How can a small protein cover a patch of aromatic and aliphatic side chains while also satisfying the polar backbone groups beside them? That is the chemical problem at this site on tRNA-intron lyase from Nosema bombycis, approached here with a 66-residue minibinder.

Target sequence, possibly one domain of the enzyme: MVSLKSYAESLGFFVSDGFKYGVDLLLYTDHPSKVHSKYALLLDRNQSFFEIVAIQRVCCSVNKRLIFVKENEGKYEFYWIRRSINLNKKWDE

Starting binder: QRRVHVLDFPVSAADADVDVGDVPLEVAPPLDPAEAFRFPRARFRITRRGGRVRITIEVDVDDDDQ

Backbone model:
């Protein structure tokens, strides 16, 4: 299986570690000397819900999109976890 | 067509008294990571079931795009 870093690079992103923000990788849409990273990738490690919430709050504060990554059947699945602007919009409501 | 995704997260014992219902989160899978500008609109529900939080995400996928 291709590593998450190699996969992200194959999609055209520059990649650095995300340890400072509690995530695995930071993805840049251009050279890191020119832009801030846009995406913060967090690989599923059975984190608690509130650990995810805390990481999302950090990412939001530095204007980065938190992408939760699951490994399933030899492929990566990506989920954008973001702050909702509509607190009353839920399924079946 | 409609696809449903389910994410489950544990709630640690240290967080047992923390209210999960006030956190306004939204989760949306991209159709394709290479199309970073095209996250589909998703309906979601966040529920707590015992010691776990479940996020159920429903995405409408256009058959013509598949």
């Amino acid at each position: 299986m291709v590593s998450l870093k190699s996969y992200a690079e194959s999609l055209g992103f520059f990649v650095s570690d995300g340890f400072k923000y509690g995530v695995d990788l930071l993805l840049y849409t251009d050279h890191p000397s020119k832009v801030h990273s846009k995406y913060a990738l967090l690989l599923d490690r059975n984190q608690s819900f509130f650990e995810i919430v805390a990481i999302q709050r950090v990412c939001c504060s530095v204007n980065k999109r938190l992408i939760f990554v699951k490994e399933n059947e030899g492929k990566y699945e990506f989920y954008w976890i973001r702050r909702s602007i509509n607190l009353n919009k839920k399924w079946d409501e | 067509q409609r696809r449903v995704h389910v994410l489950d997260f544990p709630v640690s014992a240290a967080d047992a008294d923390v209210d999960v219902g006030d956190v306004p989160l939204e989760v949306a899978p991209p159709l394709d990571p290479a199309e970073a500008f095209r996250f589909p609109r998703a309906r979601f529900r966040i529920t707590r079931r015992g010691g776990r939080v479940r996020i159920t995400i429903e995405v409408d996928v256009d058959d013509d795009d598949q």

All structures and binding effects here are computed estimates that only experiments could confirm. Each design makes changes to the incumbent, the best binder so far, and is compared with it.

## Design 1

Problem: What do Ala28Lys and Pro29Asn do in the binder's second strand?

Solution: Predicted binding is greatly reduced, and the starting binder stays. Its Ala28 makes a backbone hydrogen bond with target Trp80, while Pro29 grazes target Phe78 and Tyr79. The variant cannot be placed reliably, so the cause is unresolved.

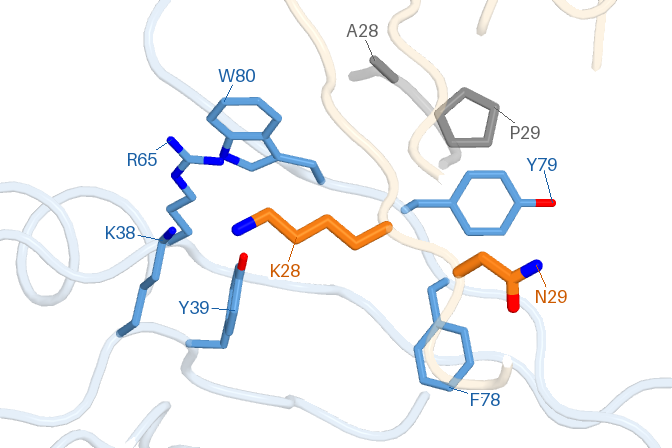
Ala28Lys and Pro29Asn are overlaid on the earlier pose near target Phe78, Tyr79 and Trp80, with old side chains gray, new ones orange and target residues blue. The close-ups each come from a single predicted structure, whose polar contacts are dashed; the text counts only contacts that most of the models share.

## Design 2

Problem: How do Pro10Trp in the first strand and Val18Leu in a loop fare?

Solution: This pair is far less likely to bind, by the model, and is dropped. Binder Pro10 fits against target residues 46 to 48 and bonds to the backbone of target Phe49; Val18 meets target Phe50. No dependable complex emerges to show what the larger replacements do.

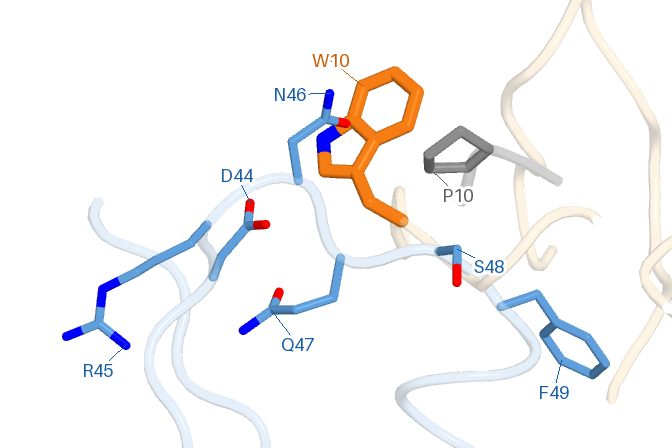
Pro10Trp is overlaid on the earlier pose beside target Asn46, Gln47, Ser48 and Phe49.

## Design 3

Problem: What follows from Val18Arg with the second-strand change Leu25Ile?

Solution: Predicted affinity is higher, and this becomes the incumbent. Binder Arg18 still lies against target Phe50, while Ile25 keeps target Phe49 and Gln56 and adds Ile81. Arginine can sit favorably on an aromatic ring, and isoleucine suits strands, so either change could be responsible.

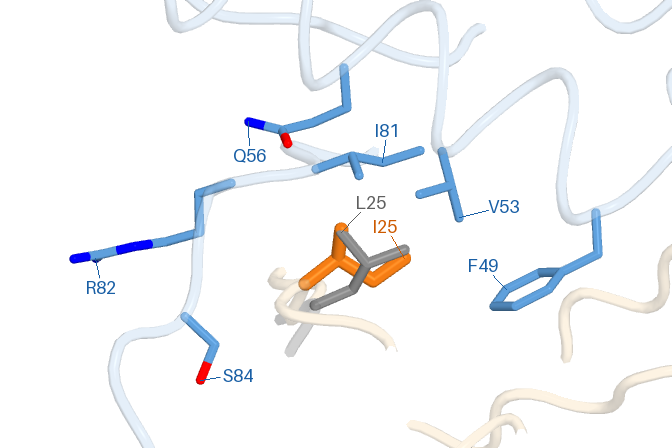
Leu25Ile appears among target Phe49, Val53, Gln56 and Ile81.

## Design 4

Problem: What happens with Leu7Phe in the first strand, plus Ser12Phe and Pro24Ala in loops?

Solution: There is a large predicted loss, and none is kept. In the incumbent, Leu7 touches target Lys70 and Tyr79, Ser12 skims target Ser48, and Pro24 bonds to the backbone of target Ser84. Added bulk or a looser loop might be responsible, but the variant's placement is too uncertain to tell.

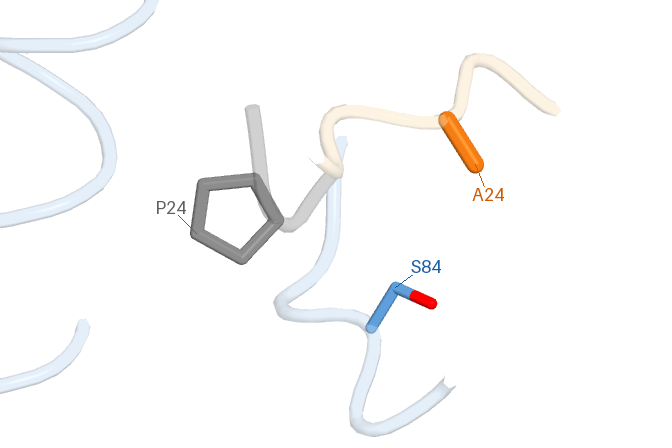
Pro24Ala is overlaid on the earlier pose beside target Ser84.

## Design 5

Problem: How does the binder respond to Asp15Phe, Pro24Glu and Ile25Arg?

Solution: Together they are predicted to impair binding severely, so the incumbent stands. The original residues contact target Phe50, Ser84 and the Phe49/Gln56/Ile81 patch, respectively. A charge at position 25 may suit that largely nonpolar patch poorly, though there is no trustworthy new pose to check.

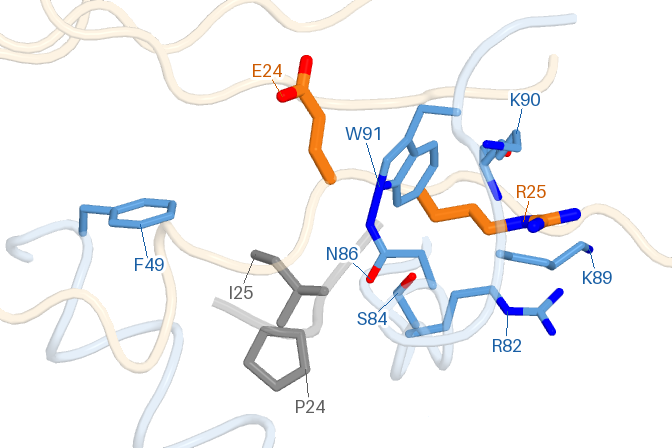
Ile25Arg and Pro24Glu are overlaid on the earlier pose near target Phe49, Arg82 and Ser84.

## Design 6

Problem: What does the loop change Arg18Gln do alone?

Solution: Predicted affinity is lower, so arginine stays. Glutamine still touches target Phe50; elsewhere, binder His5 loses target Tyr79 and binder Glu58 gains target Trp91. The ring of Phe50 may prefer arginine's flat cation to a shorter, neutral amide.

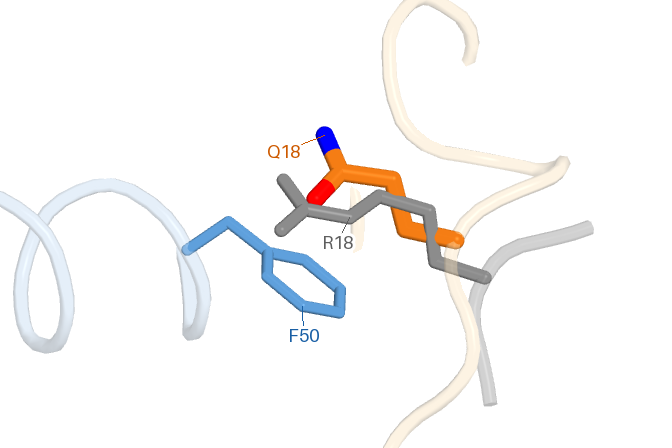
Arg18Gln sits beside target Phe50.

## Design 7

Problem: What is the effect of Val53Met in the binder's fourth strand?

Solution: It reduces predicted binding and is discarded. Both side chains reach target Phe49, but binder Val23 now loses that ring. The longer methionine may disturb the nonpolar cluster around it.

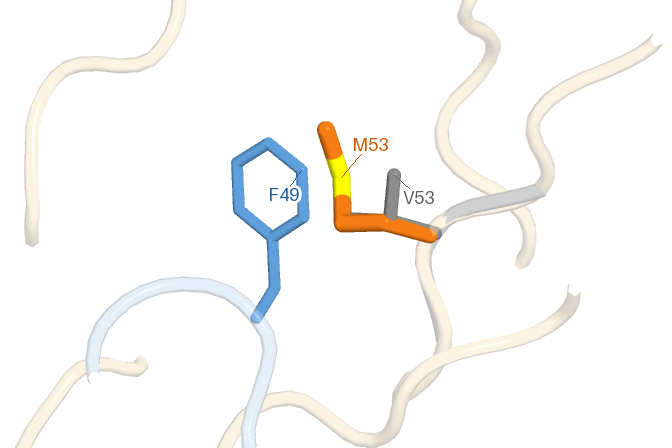
Val53Met is shown with target Phe49.

## Design 8

Problem: How does Pro29Ala, in the second strand, fare?

Solution: It is predicted to improve binding and is carried forward. Proline only brushes target Phe78 and Tyr79, whereas alanine settles against Tyr79. Binder Phe37, Phe39 and Arg45 also gain target Leu41, Phe78 and Trp91, respectively. Removing proline's ring may let the strand seat better, although its removal is not enough in Design 1, with asparagine here and lysine next door.

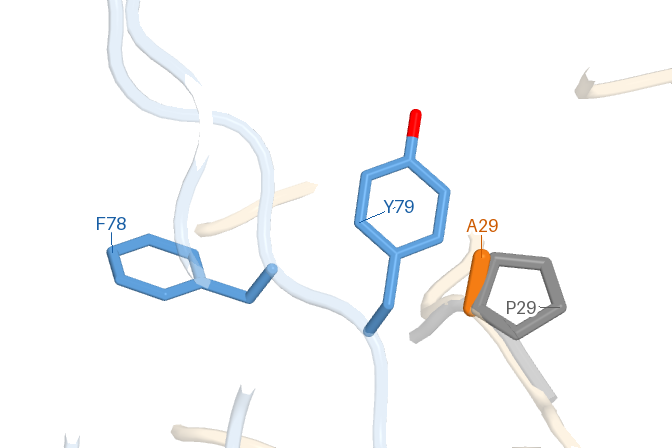
Pro29Ala lies beside target Phe78 and Tyr79.

## Design 9

Problem: What comes of Phe37Gln in a loop and Phe44Met in the third strand?

Solution: Predicted affinity is much lower, and both are dropped. Binder Phe37 nestles among target Phe13, Leu27, Tyr39, Leu41 and Phe78, while Phe44 hardly reaches the target. Neither replacement holds a steady contact. Vacating that hydrophobic pocket is the likelier cause, though the changes are not tested separately.

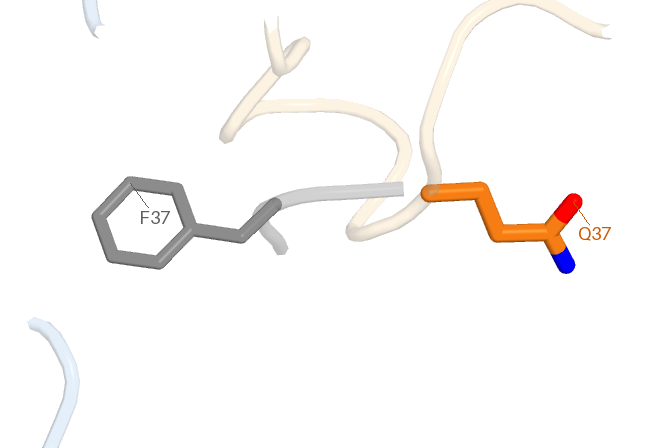
Phe37Gln is shown with the old binder overlaid on the new pose and no target residue near enough to draw.

## Design 10

Problem: What do the loop changes Ser12Lys, Asp15Glu and Ala36Ile do together?

Solution: The design is less likely to bind, by the model, and is set aside. Binder Lys12 forms a salt bridge with target Glu51, Glu15 keeps target Phe50 and hydrogen-bonds to Ser48, and Ile36 reaches target Phe78. These added contacts do not explain the loss.

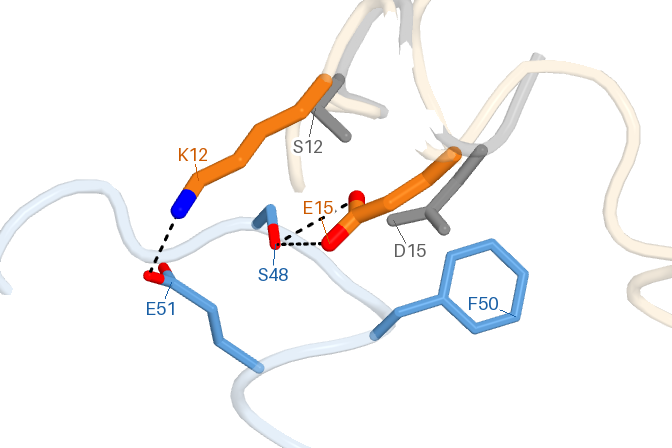
Asp15Glu and Ser12Lys appear with target Ser48, Phe50 and Glu51.

## Design 11

Problem: What about His5Phe in the first strand, with Gly21Asp and Pro30Ser in loops?

Solution: Predicted binding is improved, and all three enter the incumbent. Binder Phe5 retains histidine's contact with target Tyr79, and Asp21 has no stable partner. Ser30 trades proline's packing against target Phe78 for a backbone hydrogen bond with it. Serine has the backbone NH that proline lacks, so longer strand pairing is plausible, but the more hydrophobic ring at position 5 may also contribute.

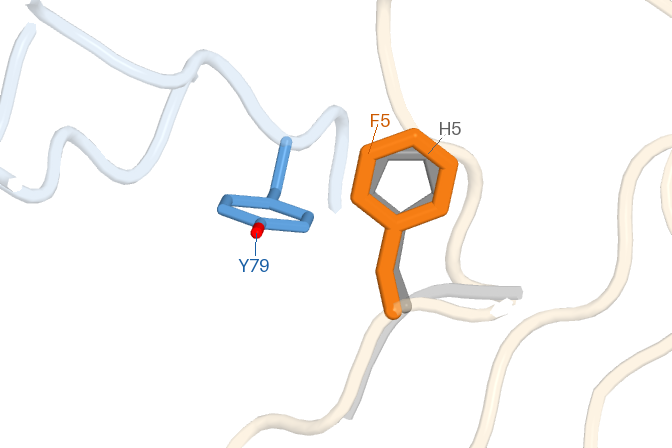
His5Phe sits beside target Tyr79.

## Design 12

Problem: How do the loop changes Ser30Leu and Pro40His fare?

Solution: They bring a large predicted loss and are rejected. Binder Leu30 keeps the backbone bond to target Phe78 and adds packing, while position 40 remains without a steady partner. Binder Glu26 loses its hydrogen bond to target Ser84, but the contacts hardly account for so large a drop.

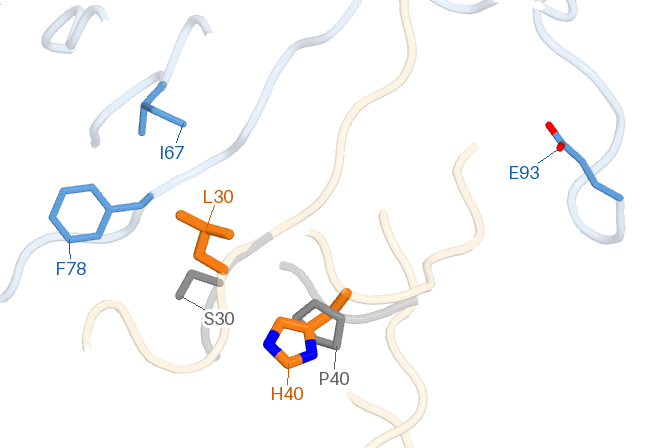
Ser30Leu and Pro40His appear with target Ile67, Phe78 and Glu93.

## Design 13

Problem: What does Ala28Ser do in the second strand?

Solution: Predicted binding is essentially unchanged, and alanine stays. The hydrogen bond to target Trp80 persists, presumably because either small residue offers the same backbone.

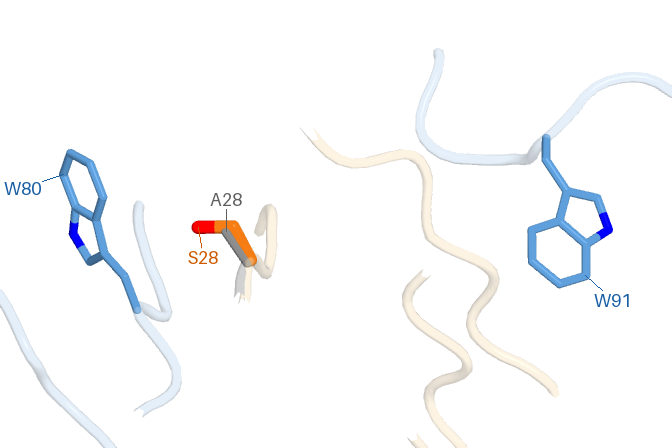
Ala28Ser is shown near target Trp80 and Trp91.

## Design 14

Problem: What results from combining Arg18Gln, Ala29Leu and the loop change Arg38Tyr?

Solution: By the model, this binder is much less likely to bind, so the incumbent remains. Gln18 and Leu29 still meet target Phe50 and Tyr79, and position 38 stays unengaged. However, binder Phe5 loses target Tyr79, Phe39 loses target Phe78, and Glu26 loses its bond to target Ser84. Leucine's bulk may add to the penalty seen for Arg18Gln alone.

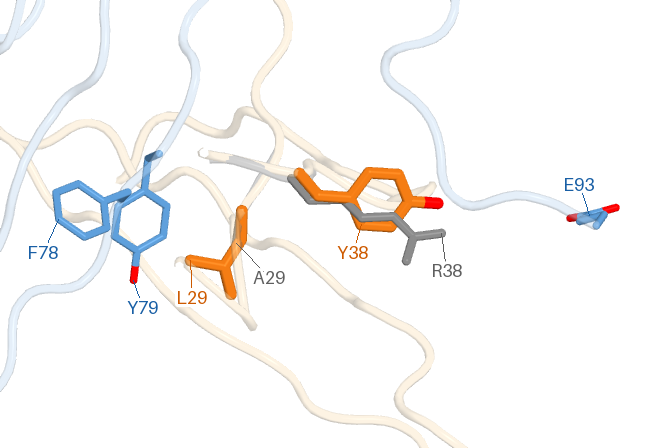
Ala29Leu and Arg38Tyr appear with target Phe78, Tyr79 and Glu93.

## Design 15

Problem: What happens with Phe5Tyr, Ala36Arg and the fourth-strand change Ile55Glu?

Solution: Predicted binding is sharply reduced, and none is retained. Binder Tyr5 keeps target Tyr79, Arg36 only skims the target, and Glu55 loses isoleucine's faint touch on target Phe49. Elsewhere, binder Leu7 and Phe39 lose target Phe68 and Phe78. A charge at position 55 might unsettle the binder's own packing.

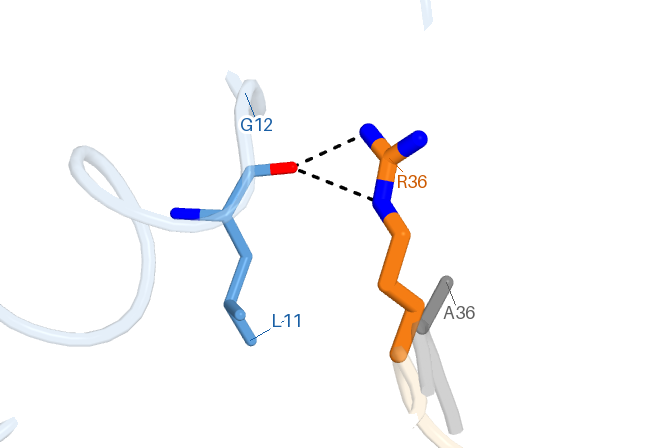
Ala36Arg lies near target Leu11 and Gly12.

## Design 16

Problem: How does the binder respond to Ala28Tyr, Phe37Val and Pro40Phe?

Solution: The trio is predicted to impair binding and is not kept. Binder Tyr28 keeps its backbone bond and adds packing against target Trp80 and Arg82, while Phe40 finds no lasting partner. Val37 retains only target Phe13 and Tyr39, suggesting that an underfilled pocket outweighs the new packing.

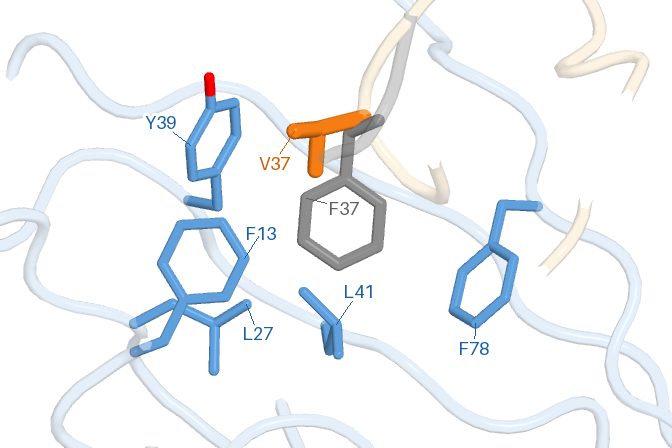
Phe37Val is shown among target Phe13, Leu27, Tyr39, Leu41 and Phe78.

## Design 17

Problem: What does the loop change Phe39Arg do alone?

Solution: Predicted affinity is far lower, so phenylalanine stays. Its ring rests on target Ile67, Phe78, Tyr79 and Trp80, whereas arginine holds none of them, and binder Phe37 also loses target Phe78. This patch appears to need a hydrophobic partner.

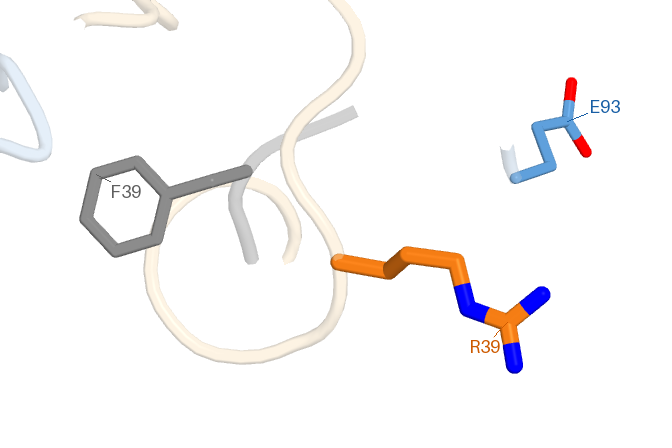
Phe39Arg appears near target Glu93, with the old binder overlaid on the new pose.

## Design 18

Problem: What follows from pairing Pro10Trp with Phe39Val?

Solution: The predicted loss is large, and the incumbent holds. Binder Trp10 preserves proline's contacts and adds a hydrogen bond to the backbone of target Asn46, but Val39 reaches only target Trp80. Valine is probably too small, although Pro10Trp, also present in Design 2, may share the blame.

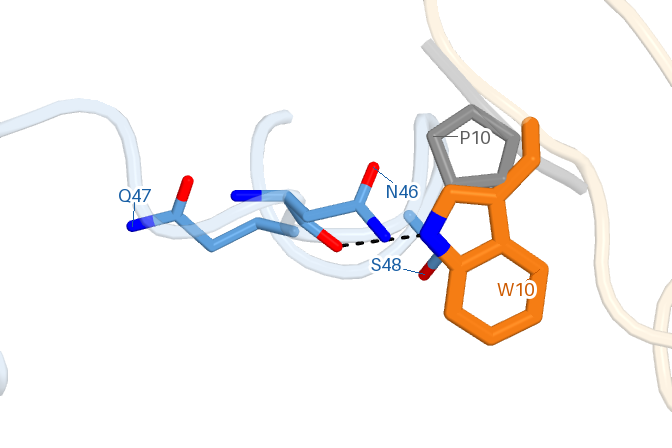
Pro10Trp sits beside target Asn46, Gln47 and Ser48.

## What this target wants

The best binder is Design 11, with a confidently modelled interface and much higher predicted affinity than the start. It carries His5Phe, Val18Arg, Gly21Asp, Leu25Ile, Pro29Ala and Pro30Ser.

Final binder: QRRVFVLDFPVSAADADRDVDDVPIEVAASLDPAEAFRFPRARFRITRRGGRVRITIEVDVDDDDQ

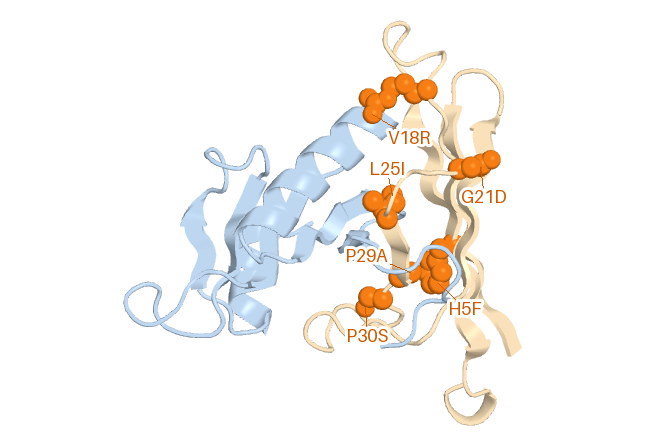
The final complex shows the target in pale blue and the binder in pale orange, with side chains that differ from the start as orange spheres.

The predictions favor an extended binder segment whose positions 24, 26, 28 and 30 make backbone hydrogen bonds with target Ser84, Arg82, Trp80 and Phe78, with binder Glu26 adding a salt bridge to Arg82. Small residues suit its end: alanine or serine at 28, alanine at 29 and, less certainly, serine at 30.

Around this segment, they favor hydrophobic cover. Binder Phe37 and Phe39 fill the patches around target Phe78, while binder Phe5, Leu7 and Ile57 meet target Tyr79. Binder Phe9, Val20, Val23, Ile25 and Val53 surround target Phe49, with binder Pro10 bonded to its backbone. Against target Phe50, arginine at binder position 18 is preferred to glutamine.

The predictions argue against small or polar replacements at binder positions 37 and 39, methionine at 53 and, from combined changes only, charges at 25 or 55 and tryptophan at 10. Extra contacts alone do not guarantee a predicted gain.